Biochemist: The target is an Mtc1 family protein from Actinomycetota.

Target sequence: MAWTWRFEKSDGTEVQPAVEPEEFSTQGDAESWIGEVWRELREGGADQVFLYEDGGRVYGPMSLHAEG

Starting minibinder: SLEKILRMVEDLIYAIAALGQMPSQMISVLAKRIAKDIKEENLESSKIKQEIINKAESIIMNNKKYNQAEAILKDLREIRKILKKLIANQ

The two are predicted to dock like this:
Amino acid sequence: MAWTWRFEKSDGTEVQPAVEPEEFSTQGDAESWIGEVWRELREGGADQVFLYEDGGRVYGPMSLHAEG
Amino acid sequence: SLEKILRMVEDLIYAIAALGQMPSQMISVLAKRIAKDIKEENLESSKIKQEIINKAESIIMNNKKYNQAEAILKDLREIRKILKKLIANQ
Repeated sequence: MAWTWRFEKSDGTEVQPAVEPEEFSTQGDAESWIGEVWRELREGGADQVFLYEDGGRVYGPMSLHAEG
Repeated sequence: SLEKILRMVEDLIYAIAALGQMPSQMISVLAKRIAKDIKEENLESSKIKQEIINKAESIIMNNKKYNQAEAILKDLREIRKILKKLIANQ
């Protein structure tokens, strides 16, 4: 099973992430990764992320911006 | 693994304590992951396992409330302490 991330601007336009993700074999590894690198992704221009399992969307949009 | 769970806990602590900001949805996602992963660990002590799960659930609930960063950090630091002891005893 392949767990992957999609990265978008707030308007829904896909962007190339500042940190290239691997394909992950588990949801936990994918989530551990996003928890590690989310700030770098935000600073590199991504506004929101989506989690996929084998091409099926699991959740998103998940904003990379803190709500204040 | 316990090491992966510990890394998630440390990432949360850093984002909240050092950066002063982390997306609230991401806090919820990672806290739920901590609870799920610890349930699947083969720990000898069911009391220690349940203590971590309870703290993770408290984090999820406090994350829904305004201005609860310190309560969330307290729970995360306690989970970190427990995990470090468990890993050291492997």

Structural biologist: Every binding outcome here, like every structure, comes from prediction rather than measurement.

Biochemist: What happens on changing the binder's methionine 22 to tryptophan?

Structural biologist: Computed binding goes down sharply. Met22 sits in a loop against the target's Trp38, and the variant has no reliable placement on the target. The rigid indole may be too bulky for a space that flexible methionine fits.

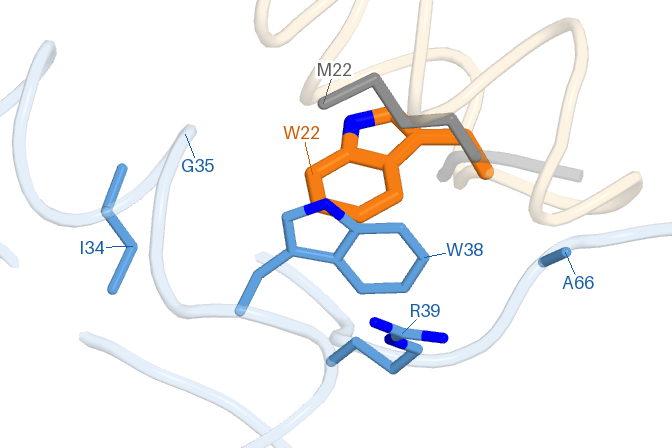
Methionine 22 to tryptophan, overlaid on the earlier pose near target Trp38 and Arg39, with the old side chain gray, the new orange and target residues blue. Throughout, dashed lines are the polar contacts of just the one model drawn; the description keeps to bonds found in a majority of the models.

Biochemist: And glutamine 25 to isoleucine?

Structural biologist: The calculation strongly disfavors it. Gln25, on helix 2, rests against the target's Met62. With isoleucine the binding arrangement is uncertain, perhaps because a branched, nonpolar side chain suits this spot poorly.

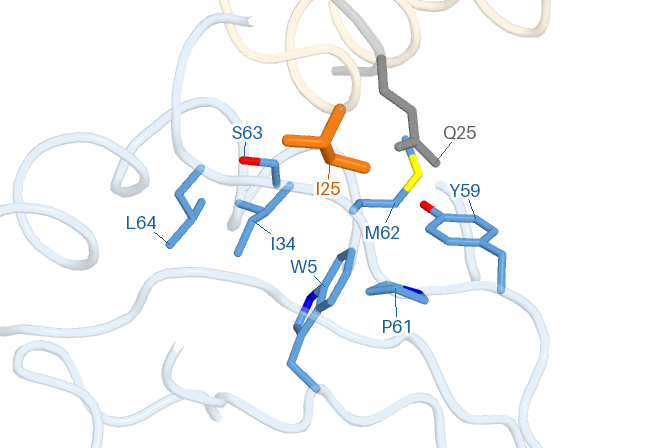
Glutamine 25 to isoleucine, near target Met62 and Ser63.

Biochemist: What about arginine 33 to proline?

Structural biologist: That is predicted to diminish binding greatly. Arg33, on helix 2, touches the target's Gly28 and forms a salt bridge with its Glu31. Proline removes the charge and may distort the helix, and no dependable complex emerges.

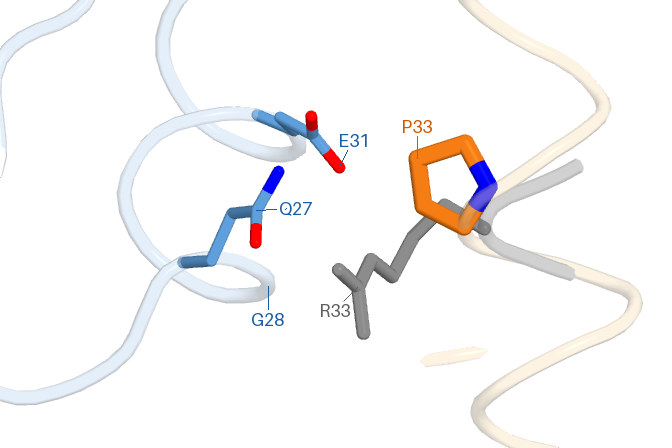
Arginine 33 to proline, overlaid on the earlier pose near target Gln27, Gly28 and Glu31.

Biochemist: How does alanine 15 to threonine fare?

Structural biologist: Computed binding goes down. Ala15, on helix 1, lies against the target's Trp38. The variant cannot be placed with confidence, so crowding by the larger threonine is only a possible explanation.

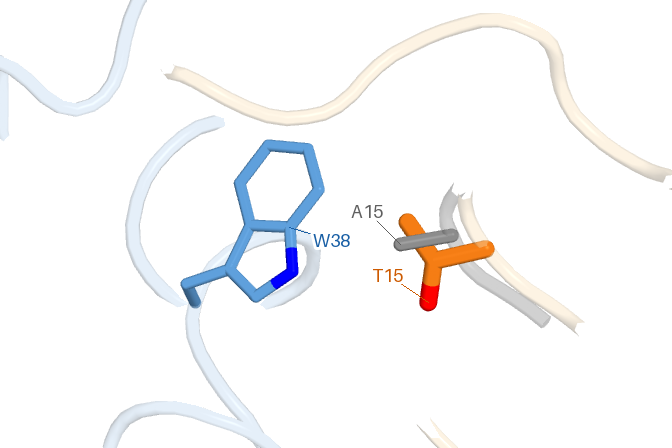
Alanine 15 to threonine, beside target Trp38.

Biochemist: And glutamine 25 to lysine?

Structural biologist: It is disfavored by the calculation, so the starting design remains the baseline. Lysine puts a positive charge where a neutral side chain meets the target's Met62, but the modelled complex is too uncertain to show what it touches.

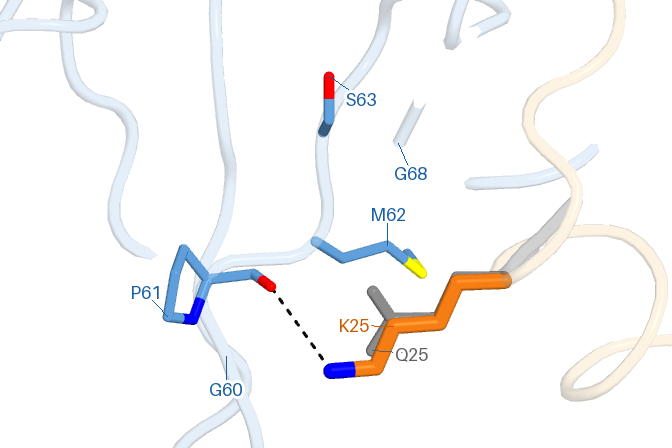
Glutamine 25 to lysine, near target Pro61, Met62 and Ser63.

Biochemist: What does methionine 26 to leucine do?

Structural biologist: It is predicted to boost binding, and this variant becomes the baseline. Both side chains reach from helix 2 to the target's Trp38 and Met62, but the less flexible leucine may fit that hydrophobic patch better. Elsewhere, binder Gln25 gains a hydrogen bond to the backbone of target Ser63, while binder Gln21 loses contact with target Ala66.

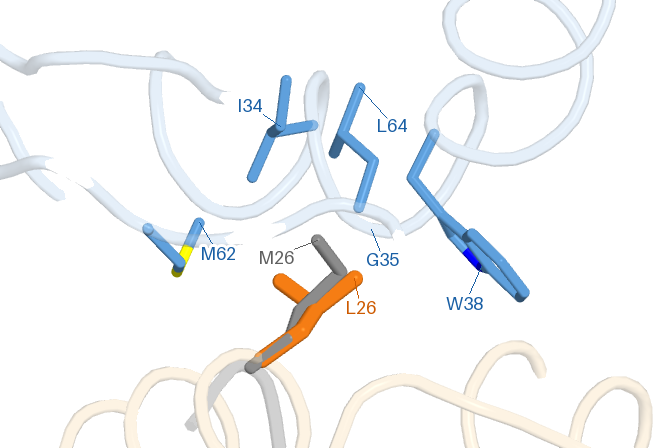
Methionine 26 to leucine, near target Trp38 and Met62.

Biochemist: What about aspartate 11 to isoleucine?

Structural biologist: Computed binding goes up substantially. Asp11, on helix 1, only grazes the target's Gly35 and Glu36, whereas isoleucine settles against both and against Ser32. It probably improves packing while removing a negative charge from beside an acidic surface. Binder Gln21 regains target Ala66, binder Leu26 reaches target Ile34, and binder Arg33 hydrogen-bonds to target Gln27, though binder Met8 leaves target Ser32. The change joins Leu26 in the baseline.

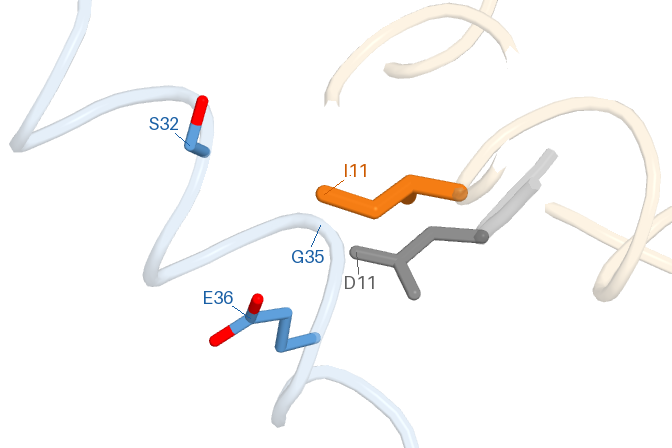
Aspartate 11 to isoleucine, near target Ser32, Gly35 and Glu36.

Biochemist: And isoleucine 72 to methionine?

Structural biologist: Predicted binding is essentially unchanged, and the baseline keeps isoleucine. Neither side chain at this helix 4 position makes lasting contact with the target.

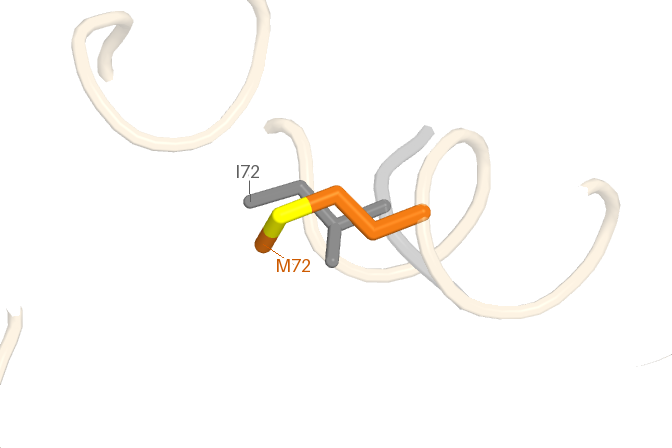
Isoleucine 72 to methionine, with no target residue close enough to draw.

Biochemist: How about glutamine 25 to phenylalanine?

Structural biologist: The calculation heavily disfavors it. The ring touches the target's Tyr59 and Met62 but cannot hydrogen-bond to the Ser63 backbone, which seems a poor trade. The binder's Ile11, Gln21 and Leu26 also lose contact with target Ser32, Ala66 and Ile34, respectively.

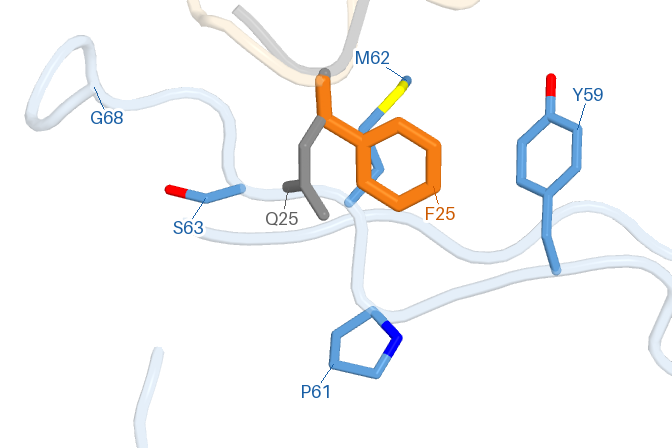
Glutamine 25 to phenylalanine, near target Tyr59, Met62 and Ser63.

Biochemist: What comes of alanine 15 to glycine?

Structural biologist: It is favored by the calculation and enters the baseline. By now Ala15 has no steady contact with the target, and neither does glycine, so the effect looks indirect. Losing the methyl group may let the binder settle differently: its Met8 gains target Gly28, its Leu19 gains target Trp38, and its Ser24 forms a backbone-to-backbone hydrogen bond with target Ala66.

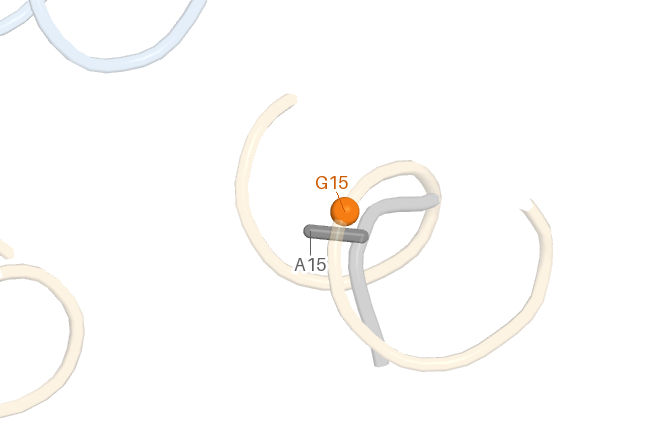
Alanine 15 to glycine, with no target residue close enough to draw.

Biochemist: And arginine 33 to glutamine?

Structural biologist: Computed binding goes down. Glutamine still touches the target's Gly28 and Glu31, but gives up the salt bridge to Glu31 and the hydrogen bond to Gln27, suggesting that charge and reach matter. The new contacts of binder Met8 and Ser24 also disappear.

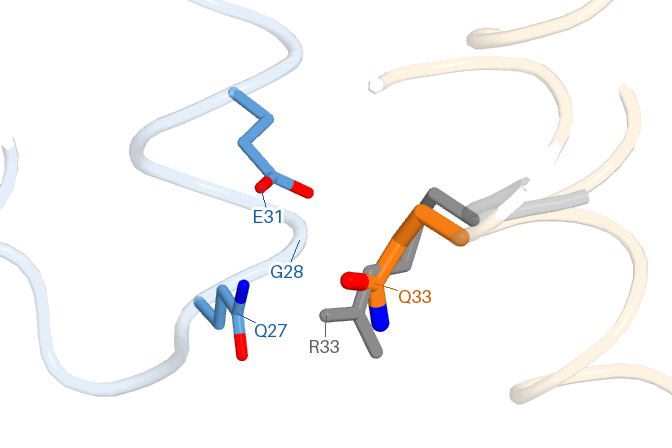
Arginine 33 to glutamine, near target Gln27, Gly28 and Glu31.

Biochemist: What about arginine 7 to histidine?

Structural biologist: Computed binding holds about level, so Arg7 stays. Its salt bridge from helix 1 to the target's Glu36 becomes a hydrogen bond with histidine, which apparently serves about as well.

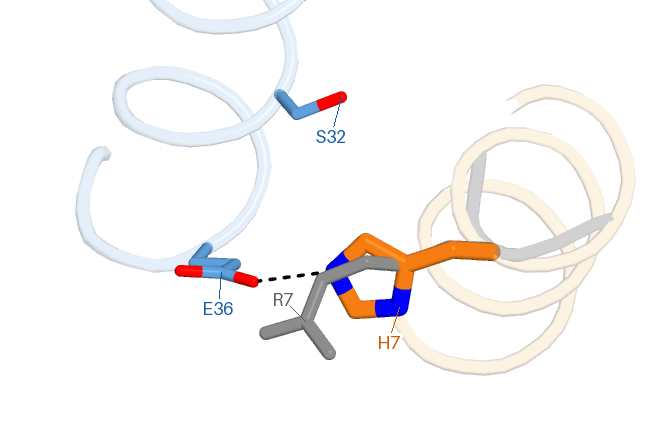
Arginine 7 to histidine, near target Ser32 and Glu36.

Biochemist: How does proline 23 to phenylalanine fare?

Structural biologist: It is predicted to diminish binding severely. Pro23 nestles against the target's Trp38, Leu64 and His65, and the variant finds no convincing position. Proline's compact ring may both shape the binder's loop and fit where phenylalanine cannot.

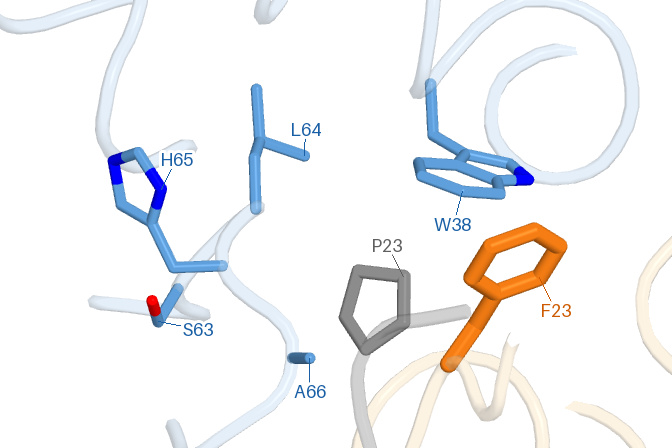
Proline 23 to phenylalanine, overlaid on the earlier pose near target Trp38, Leu64 and His65.

Biochemist: And leucine 19 to glutamine?

Structural biologist: The calculation shows little preference, and the baseline keeps leucine. Leu19, on helix 1, leans on the target's Trp38 and Arg39. Glutamine loses Arg39 but still touches Trp38 and hydrogen-bonds to it, while binder Ser24 adds a hydrogen bond to the backbone of target Ala66. The gains and loss may cancel.

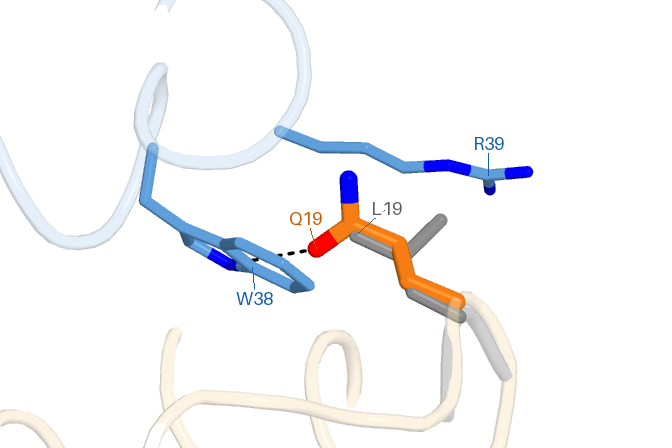
Leucine 19 to glutamine, near target Trp38 and Arg39.

Biochemist: What does glutamine 25 to leucine do?

Structural biologist: Computed binding goes down steeply. Leucine retains contact with the target's Met62 but loses the bond to its Ser63 backbone, and binder Met8 leaves target Gly28. Hydrophobic contact alone appears unable to replace the amide.

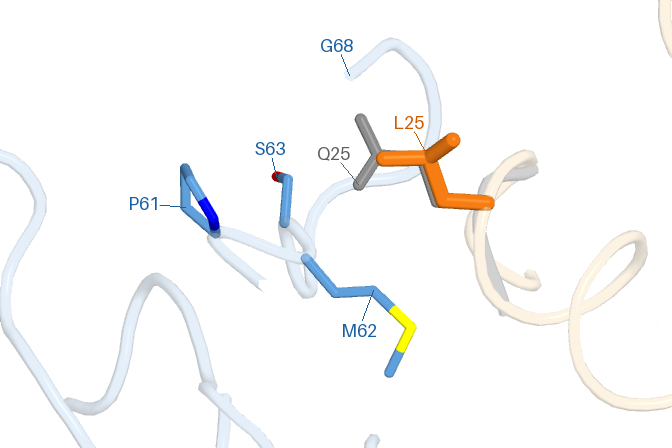
Glutamine 25 to leucine, near target Met62 and Ser63.

Biochemist: How about valine 29 to serine?

Structural biologist: That is predicted to diminish binding. Val29, on helix 2, fits against the target's Glu31, Tyr59 and Met62. Serine hydrogen-bonds to the first two but loses Met62, and binder Met8 again parts from target Gly28. The polar bonds probably do not repay the lost packing.

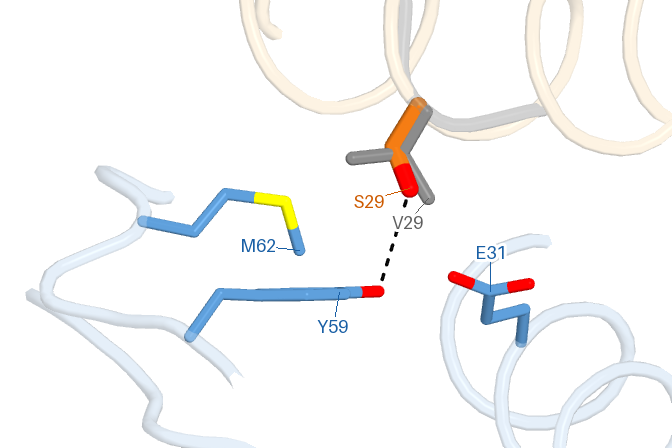
Valine 29 to serine, near target Glu31, Tyr59 and Met62.

Biochemist: And leucine 30 to histidine?

Structural biologist: It is strongly disfavored by the calculation. Leu30, on helix 2, lies against the target's Glu31, whereas histidine hydrogen-bonds to that residue's backbone. Binder Leu26 loses target Gly35, and binder Met8 shifts from target Gly28 to Ser32, hinting that the polar ring disturbs how the helices meet.

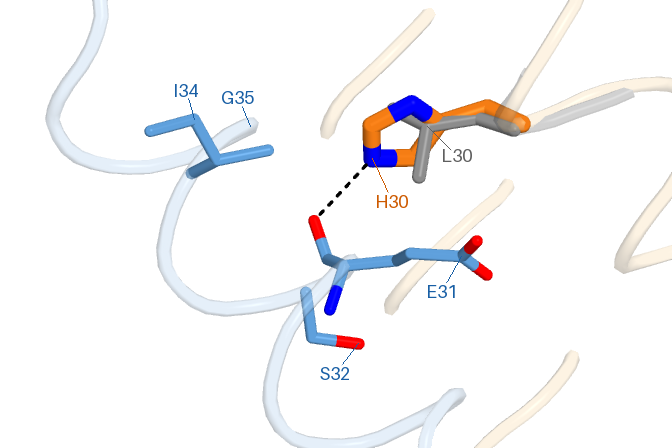
Leucine 30 to histidine, near target Glu31, Ser32 and Gly35.

Biochemist: Which design ranks best overall?

Structural biologist: The one combining methionine 26 to leucine, aspartate 11 to isoleucine and alanine 15 to glycine. Its computed binding is far above the start's, and its interface is confidently predicted.

Its sequence: SLEKILRMVEILIYGIAALGQMPSQLISVLAKRIAKDIKEENLESSKIKQEIINKAESIIMNNKKYNQAEAILKDLREIRKILKKLIANQ

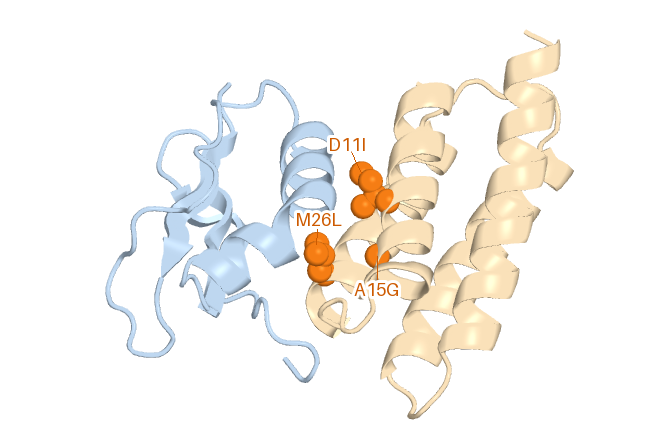
The whole final complex, with the target pale blue, the binder pale orange and side chains that differ from the start as orange spheres.

Biochemist: So what does this target want from a binder?

Structural biologist: The predictions favor moderately sized nonpolar side chains along the target's helix from Glu31 to Trp38 and against its Met62: the binder's Ile11, Met22, Pro23, Leu26, Val29 and Leu30, with tiny glycine at 15. They also favor two polar binder residues, Gln25 for the target's Ser63 backbone and Arg33 for its Glu31 and Gln27. Binder positions 7, 19 and 72 each tolerate the one alternative tried.

The calculation argues against large aromatics at binder positions 22 and 23, aspartate at 11, threonine at 15, polar replacements at 29 and 30, hydrophobic residues or lysine at 25, and giving up arginine at 33.